# Mutating a nanobody against a bacterial CpXC domain-containing protein

Target, a bacterial CpXC domain-containing protein: MINLAVILSNQTKKEVSVSIHENRTVNCPKCQHEQNITIWSSINAALNPDGRNKLFEGAINHFKCDKCQYESLIPVPLLYHDPDRKIAVHYFPPESMKKTEFLNQFDIYGKFIVANEVDFDVPEHLMDVHIVFNMNELVNYIIFREMLLEFHQQKQSKTDPGLN

Starting nanobody, numbered sequentially rather than by an antibody scheme: QVQLQESGGGVVGPGGSLRLACAFSGRTSNLVYMAWFRQTPGEERDFVAAISWSDGSTSYGDFVEGRFTITRDNAKNTVNLQMNFLKPEDTADYYCAALLQYRPFLIFVYWGQGTQVTVSS

Modelled complex:
């Protein structure tokens, strides 16, 4: 199910969260043509920079039939993680809100319930991540956070005048 | 503290066999996979084999071609990689990896220090 070969082939550093994807055989809902597709469950943008590019192009979890060209979004959860910028955001299909096992992951304030019993390090920005229910919201949140980082870096540079 | 300890590397002639072992120290409740990768200098790590901790299912890299077998030892929280019919191109550093799940879709990898396998003619 998880494609470990692709997940770990680019890792040269210490313990980090991984990109997760798998190949799945599906049938086109319009013409019944059978084809293999790659479904992503998480993207680590530092490990898989091409994943960010494909996401912004609309290619992640996008079905396009090889035979009849029918297109649709594949409605699966997707975690986006940029460890260098400490950006994490999770898309869930809106239908997830009808499932008890989904709701049980959150407290009344909409925060992920913290699992205190792990014996490995979890970076703080991954303990509770921003969630969205629309893929356009996912992309817009990433853009917003990247622009905020750039804005504050330039603001920091303007308030640190050179010596002389 | 999660730790991985590999052992069993060494030098062997072509067609020979080696058995690698990796001991996991940590809580198994979050452990979803253990795996072997290999690396030659200047290259990325190649997937060798993995075993699911939930159902014991296995997967292998294409180059394995039925020559290697990953198993787990239920009593010791270890995985073994039996490598048979070794070829010079199997020469590499072999790394054990543990995949730990914090929550759905958020998986962390921990690496061992590696063990060298040399297949010399």
């Amino acid at each position: 199910m998880i494609n470990l070969a692709v997940i770990l082939s680019n890792q040269t550093k210490k313990e980090v969260s991984v990109s997760i994807h798998e190949n799945r055989t599906v049938n086109c809902p319009k013409c019944q043509h059978e084809q293999n597709i790659t479904i992503w469950s998480s993207i680590n943008a530092a490990l898989n920079p091409d994943g960010r590019n494909k996401l912004f192009e609309g290619a992640i979890n996008h079905f396009k039939c090889d035979k009849c060209q029918y297109e649709s979004l594949i409605p699966v959860p997707l975690l986006y993680h940029d460890p260098d910028r400490k950006i994490a955001v999770h898309y869930f299909p809106p239908e997830s809100m009808k499932k008890t096992e989904f709701l049980n992951q959150f407290d009344i304030y909409g925060k992920f319930i913290v699992a205190n019993e792990v014996d490995f390090d979890v970076p703080e920005h991954l303990m509770d991540v921003h969630i969205v229910f629309n893929m356009n919201e996912l992309v817009n949140y990433i853009i917003f956070r990247e622009m905020l980082l750039e804005f504050h870096q330039q603001k920091q540079s303007k308030t640190d005048p050179g010596l002389n | 503290q999660v730790q991985l300890q590999e052992s069993g590397g060494g030098v062997v002639g072509p067609g020979g066999s080696l058995r690698l072992a990796c001991a996991f120290s940590g809580r198994t409740s979050n452990l979803v996979y253990m795996a072997w990768f290999r690396q030659t200098p200047g290259e990325e790590r190649d997937f060798v084999a993995a075993i699911s901790w939930s159902d014991g299912s296995t997967s292998y890299g294409d180059f394995v071609e039925g020559r290697f077998t990953i198993t787990r030892d239920n009593a010791k929280n270890t995985v073994n990689l039996q490598m048979n019919f070794l070829k010079p191109e199997d020469t590499a550093d072999y790394y054990c990896a543990a995949l730990l799940q914090y929550r759905p879709f958020l998986i962390f990898v921990y690496w061992g220090q590696g063990t060298q396998v040399t297949v010399s003619s």

Every structure and binding outcome here was computed, and nothing was measured.

## 1. Y102N+I107M+Y110S

In the binder's CDR3, Tyr102 lay against target Ala115, Val118, Phe120, Val122 and Met127. Ile107 paired backbones with target Val18 and touched Ile20, while Tyr110 met target Glu15, Phe120 and the Asp121 backbone.

Carrying these mutations, the binder was predicted to be severely impaired relative to the starting baseline. No reliable pose emerged. Losing aromatic cover over a greasy patch may have hurt, though the mutations could not be judged separately.

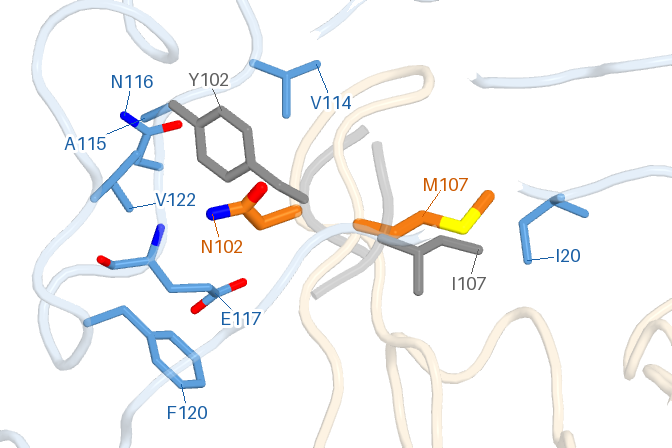
Y102N and I107M near target Ile20, Phe120 and Val122, with old side chains gray, new ones orange and target residues blue. Throughout, dashed lines are the polar contacts of just the one model drawn; the text follows the consensus of the predictions, so the two can differ.

## 2. N30H+Y33F+L100I

The binder's Asn30 (CDR1) and Leu100 (CDR3) both rested on target Phe120, and Tyr33 (CDR1) touched target Ile2 and Leu4.

The computed call was that binding fell sharply, and the model could not place the binder with confidence. Y33F only removes a hydroxyl and L100I only moves a branch, so the contacts offered no clear explanation.

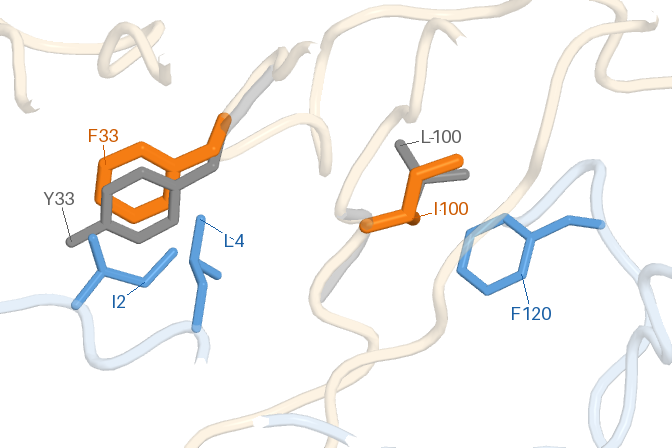
Y33F and L100I with target Ile2, Leu4 and Phe120.

## 3. F105N

Binder Phe105, in CDR3, sat against target Ser41, Pro77 and His90.

Modelling placed F105N above the baseline, and it was carried forward. Asn105 stayed against target Ser41 and hydrogen-bonded to its backbone and to His90. This site is partly polar, so a small amide probably satisfied groups that a phenyl ring could only cover.

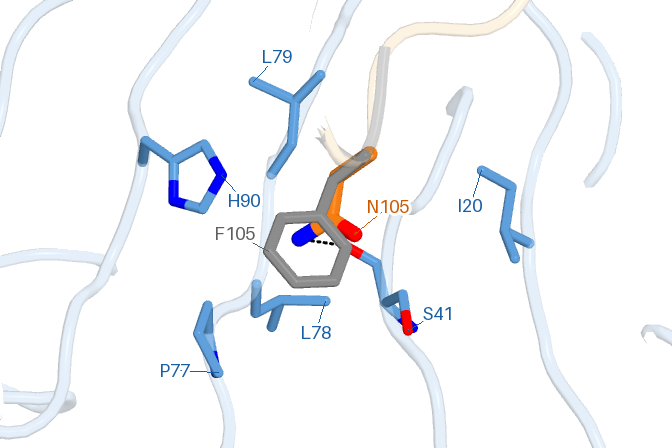
F105N with target Ser41, Pro77 and His90.

## 4. R27H+N30S

In CDR1, binder Arg27 hydrogen-bonded to the target's Glu117 backbone and to Asp119, while Asn30 touched target Phe120.

R27H+N30S weakened predicted binding. His27 held on to target Asp119 and Ser30 still met Phe120, but the Glu117 bond disappeared, as did binder Val2's contact with Asp119. Histidine is shorter than arginine and mostly neutral, which may suit this acidic loop less well, although N30S could have shared the blame.

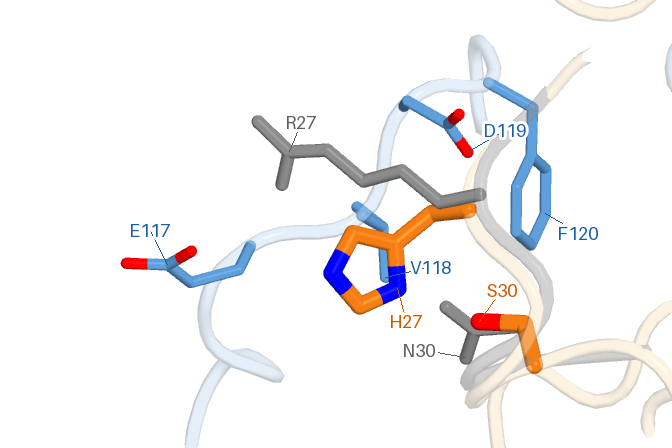
R27H and N30S beside target Glu117, Asp119 and Phe120.

## 5. T58W+N105V+I107F

Binder Thr58, in CDR2, only grazed target Met1. Asn105 hydrogen-bonded to target Ser41 and His90, and Ile107 lay along target Val18 and Ile20.

With these mutations, the binder was expected to bind far worse than the baseline. Trp58 found no lasting partner, and Val105 merely touched target Ser41. Phe107 kept the backbone pairing, but its ring met target Ile2 and Ile20 rather than Val18. Valine plausibly cost something by offering neither asparagine's hydrogen bonds nor a ring's broad surface.

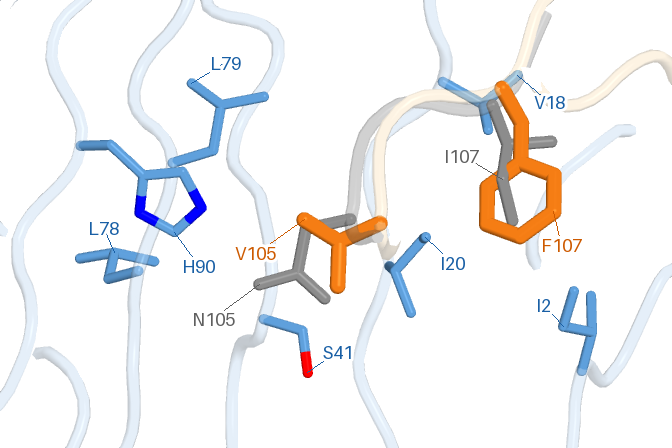
N105V and I107F with target Ile2, Val18, Ile20, Ser41 and His90.

## 6. S52R

Binder Ser52, in CDR2, had no consistent contact with the target.

The prediction for S52R was a steep drop in binding, with no dependable pose. Since serine had no contact to lose, the long arginine probably lacked room among its current neighbors, which included the binder's bulky Tyr33.

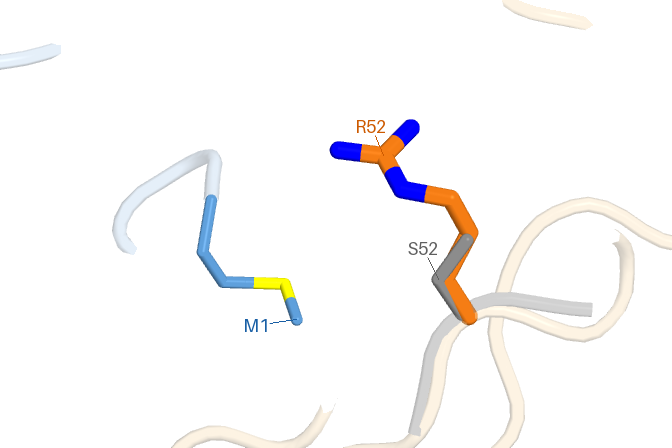
S52R laid onto the baseline's pose, near target Met1.

## 7. R103F

Binder Arg103, in CDR3, leaned on target Phe112 and hydrogen-bonded to the backbones of target Leu126 and Met127.

R103F came out below the baseline in the model. The new ring touched target His90, Phe112, Val129 and Ile131, but the hydrogen bonds were gone. Arginine can donate to carbonyls exposed at the end of a helix, and extra hydrophobic contact apparently did not replace that.

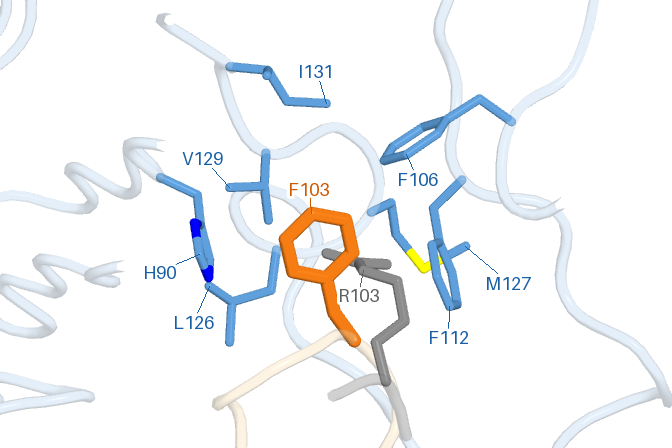
R103F with target His90, Phe112, Leu126, Met127, Val129 and Ile131.

## 8. L100H+L106F

Binder Leu100 touched target Phe120, and Leu106 nestled against target Leu79 and Leu126.

L100H+L106F greatly weakened predicted binding. His100 kept target Phe120 and added a hydrogen bond to Asp119, while Phe106 kept Leu79 but traded Leu126 for His90 and Val129. Binder Arg103 switched from the target's Leu126 and Met127 backbones to that of Ile113. The larger ring at 106 may have displaced it.

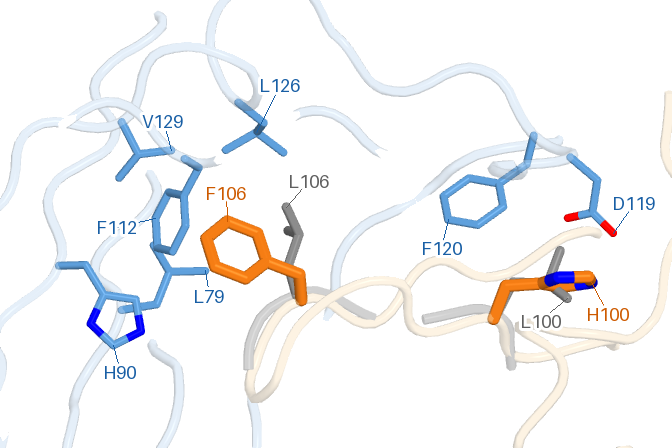
L106F and L100H with target Leu79, His90, Asp119, Phe120, Leu126 and Val129.

## 9. L99R+L100D

In CDR3, binder Leu99 brushed target Leu4 and Ile7, and Leu100 rested on target Phe120.

Carrying L99R+L100D, the binder was severely impaired in predicted binding and had no trustworthy pose. Both mutations put charges against hydrophobic surfaces, a likely penalty, and Asp100 may also have been repelled by target Asp119.

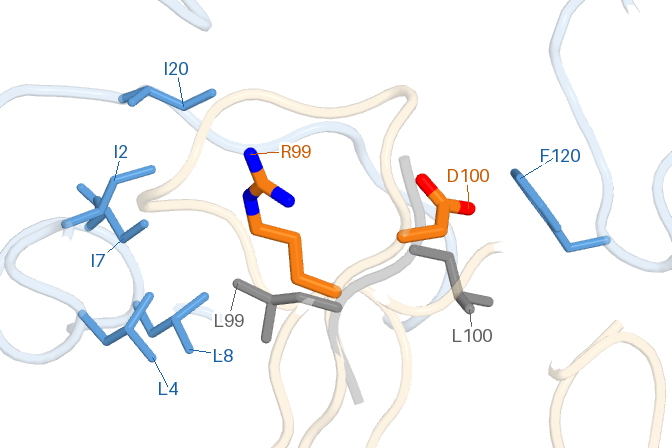
L99R and L100D laid onto the baseline's pose, near target Leu4, Ile7 and Phe120.

## 10. I107W+F108K

Binder Ile107 lay along target Val18 and Ile20. Its neighbor Phe108 spanned target Glu15, Ser17, Phe120, Val122, Pro123 and Leu126.

The computed verdict was that binding went far down, and no convincing complex formed. Tryptophan may have crowded the paired backbones, while lysine brought a charge into a largely nonpolar pocket. Either could have been enough.

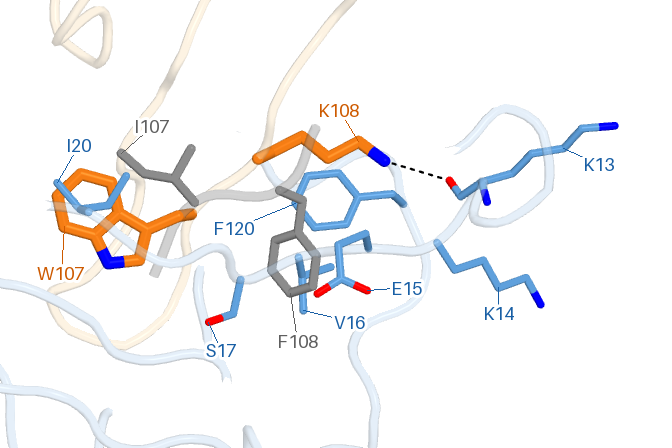
F108K and I107W near target Glu15, Ser17, Ile20 and Phe120.

## 11. L99P+Y110S

Binder Leu99 made glancing contact with target Leu4 and Ile7, and Tyr110 lay against target Lys14 and Phe120.

The model ranked this variant below the baseline. Pro99 had no stable contact, and Ser110 hydrogen-bonded to target Glu15. Binder Arg27 lost its hydrogen bonds to target Glu117 and Asp119, though other binder residues picked up bonds to that loop. Proline may have distorted the base of CDR3, but its effect was not isolated.

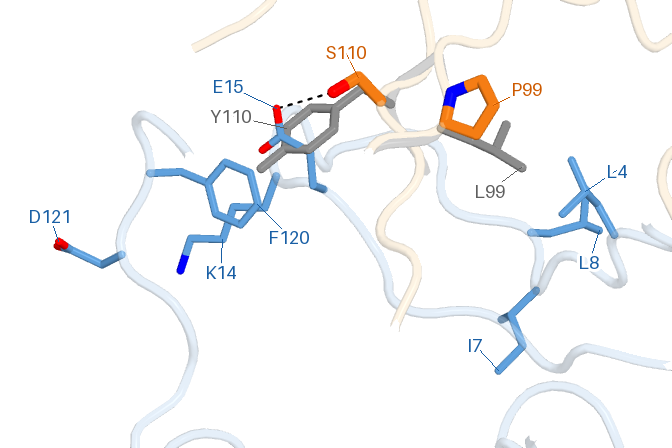
Y110S and L99P with target Leu4, Ile7, Lys14, Glu15 and Phe120.

## 12. Y33F+R103W+I107W

Binder Tyr33 touched target Met1 and Ile2. Arg103 met target Phe112 and bonded to the Leu126 and Met127 backbones, and Ile107 ran beside target Val18 and Ile20.

These mutations cut predicted binding heavily and left the pose unresolved. That was consistent with the cost of replacing Arg103 in variant 7, perhaps compounded by excess bulk at 107.

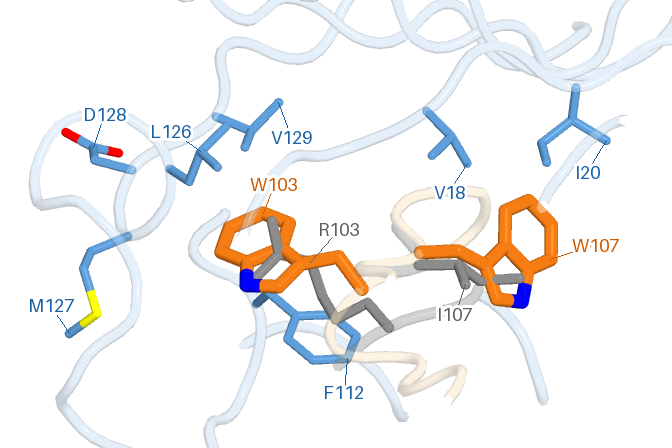
R103W and I107W near target Val18, Ile20, Phe112, Leu126 and Met127.

## 13. F108L+Y110K

Binder Phe108 occupied the pocket around target Ser17, Phe120, Val122, Pro123 and Leu126, and Tyr110 touched target Lys14 and Phe120.

With F108L+Y110K, the binder improved in predicted binding and became the baseline. Leu108 kept target Ser17, Phe120, Val122 and Pro123, while Lys110 had no persistent partner. In the binder's framework, Val2 gained backbone pairing with target Asp119 and contact with Phe120, and Arg45 reached target Thr12. Removing the rings may have let the binder settle closer, but neither mutation could be credited alone.

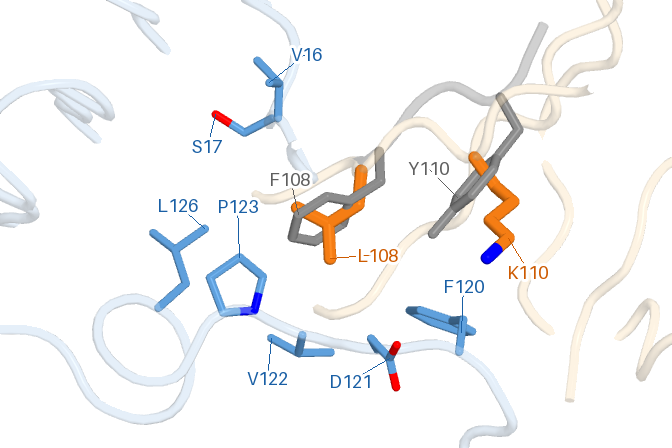
F108L and Y110K with target Ser17, Phe120, Val122, Pro123 and Leu126.

## 14. Y33S+S52R+N105F

Binder Tyr33 hydrogen-bonded to the target's Ile2 backbone and touched Leu4, while Ser52 made no regular contact. Asn105 bonded to the backbones of target Ser41 and Pro77 and touched His90.

The computed call was that binding went up, making this the new baseline. Ser33 still met target Leu4, and Arg52 took over the bond to Ile2 while lying against Met1 and Leu4. Phe105 regained its original contacts.

Since S52R alone had fared badly, shrinking residue 33 plausibly made room for it, although the other mutations in the baseline might also have mattered. Whether N105F helped or was simply tolerated remained open.

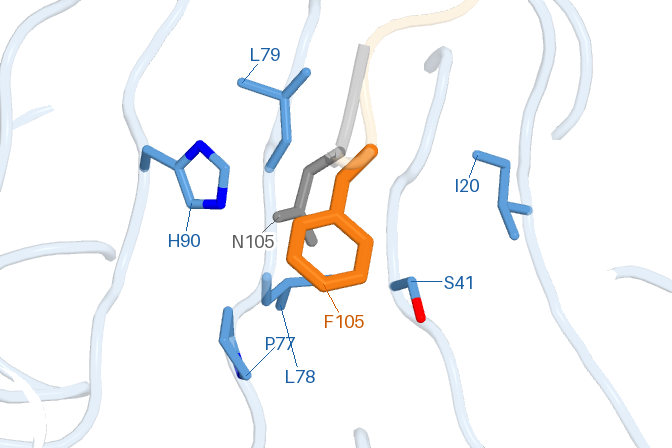
N105F with target Ser41, Pro77 and His90.

## 15. I107P

Binder Ile107 shared backbone hydrogen bonding with target Val18, its side chain resting on Val18 and Ile20.

Modelling put I107P far below the baseline. Pro107 touched target Ile20 and Leu79, but the Val18 pairing vanished and the pose moved, pulling binder Arg27 off target Asp119 and binder Asn30 off Phe120. Proline has no backbone NH and fits strands poorly, which probably broke the pairing.

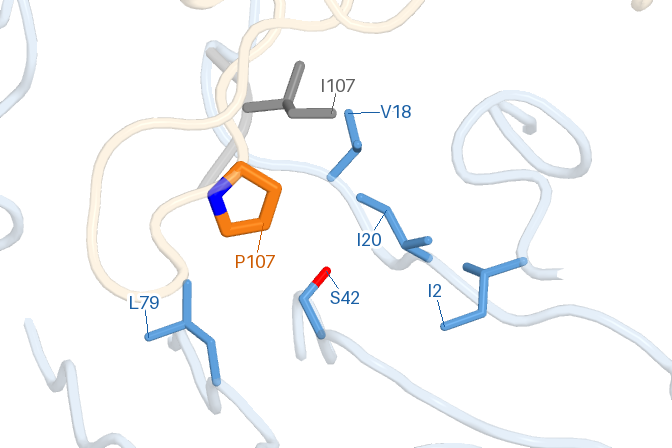
I107P with target Val18, Ile20 and Leu79.

## 16. L99P+R103D+L106F

Binder Leu99 now touched target Leu8. Arg103 still met target Phe112 and the Leu126 and Met127 backbones, and Leu106 sat on target Leu79 and Leu126.

This combination drastically weakened predicted binding and gave no credible pose. Aspartate would be expected to repel the carbonyls that arginine had bonded to, and L99P and L106F had each appeared in a losing variant already.

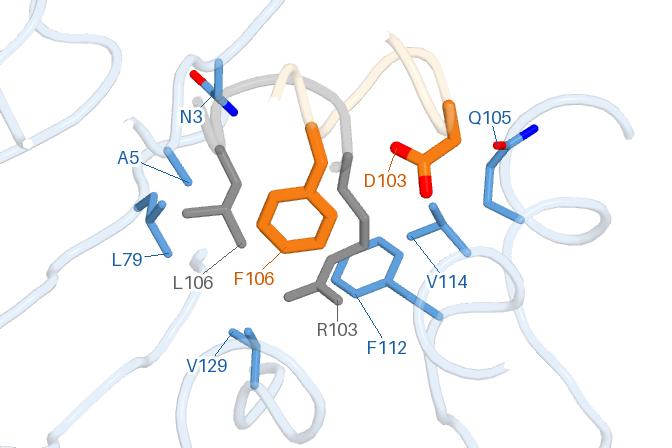
L106F and R103D near target Leu79, Phe112 and Val129.

## 17. F105H+L108F

Binder Phe105 covered target Ser41, Pro77 and His90, and Leu108 touched target Ser17, Phe120 and Val122.

Carrying F105H+L108F, the binder was predicted to be much worse than the baseline. His105 kept the same partners, and Phe108 added target Val16, Pro123 and Leu126. However, binder Arg27 lost its salt bridge to target Asp119, and framework Phe37 and Arg45 let go of target Gln11 and Thr12, respectively. The larger residue at 108 may have changed how the binder sat, though His105 could not be ruled out.

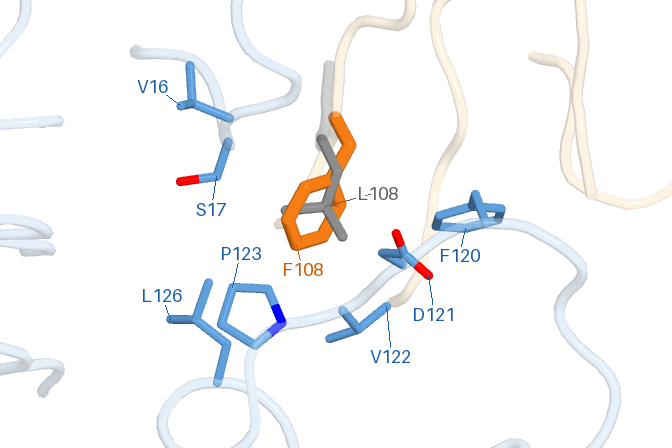
L108F with target Val16, Ser17, Phe120, Val122, Pro123 and Leu126.

## 18. F105W+V109L

Binder Phe105 rested on target Ser41, Pro77 and His90. Val109 paired backbones with target Val16 and also touched Ser17.

The prediction here was a large fall in binding. Trp105 left target Ser41 and Pro77 for Leu79, Phe112 and Val129, keeping His90. Leu109 touched target Gln11 and Val18 but lost the backbone pairing. Binder Arg103 also lost its bond to target Leu126, and binder Leu106 came off Leu79. The added bulk probably pushed CDR3 out of position.

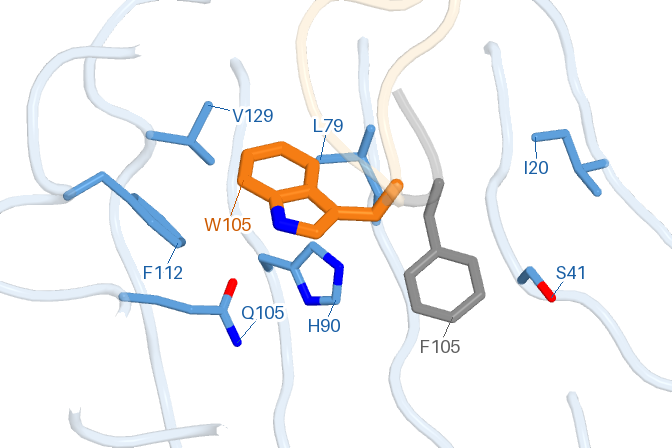
F105W with target Ser41, Leu79, His90, Phe112 and Val129.

## What this target wants from a binder

The best design was variant 14, predicted to bind far better than the start, with a confidently modelled interface. It carried Y33S+S52R+F108L+Y110K, with residue 105 back at phenylalanine.

Final sequence: QVQLQESGGGVVGPGGSLRLACAFSGRTSNLVSMAWFRQTPGEERDFVAAIRWSDGSTSYGDFVEGRFTITRDNAKNTVNLQMNFLKPEDTADYYCAALLQYRPFLILVKWGQGTQVTVSS

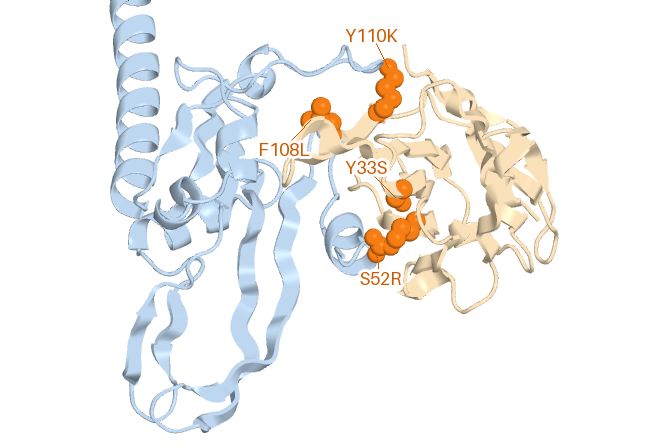
The final complex, with the target pale blue, the binder pale orange and side chains that differ from the start as orange spheres.

The predictions favored a CDR3 that pairs with the target's strand, through binder Ile107 to target Val18 and binder Val109 to target Val16. Both are beta-branched residues that suit strands. Hydrophobic contact surrounded this pairing, with binder Leu100, Tyr102 and Leu108 around target Phe120, and binder Leu106 on target Leu79 and Leu126.

Among polar contacts, the models favored arginine at binder position 103 for the target's Leu126 and Met127 backbones, and probably at 27 for the acidic Glu117 and Asp119 loop. Position 105 accepted asparagine or phenylalanine, depending on the background. Arg52 engaged the target's N-terminus successfully only in the design that also had a small residue at 33.

The predictions argued against proline at binder position 107. Less certainly, because these mutations came in groups, they also disfavored proline at 99, charges at 99, 100 or 108, and larger side chains at 106, 107 or 109. Extra contacts tended not to pay when they came at the cost of established hydrogen bonds to the target's backbone.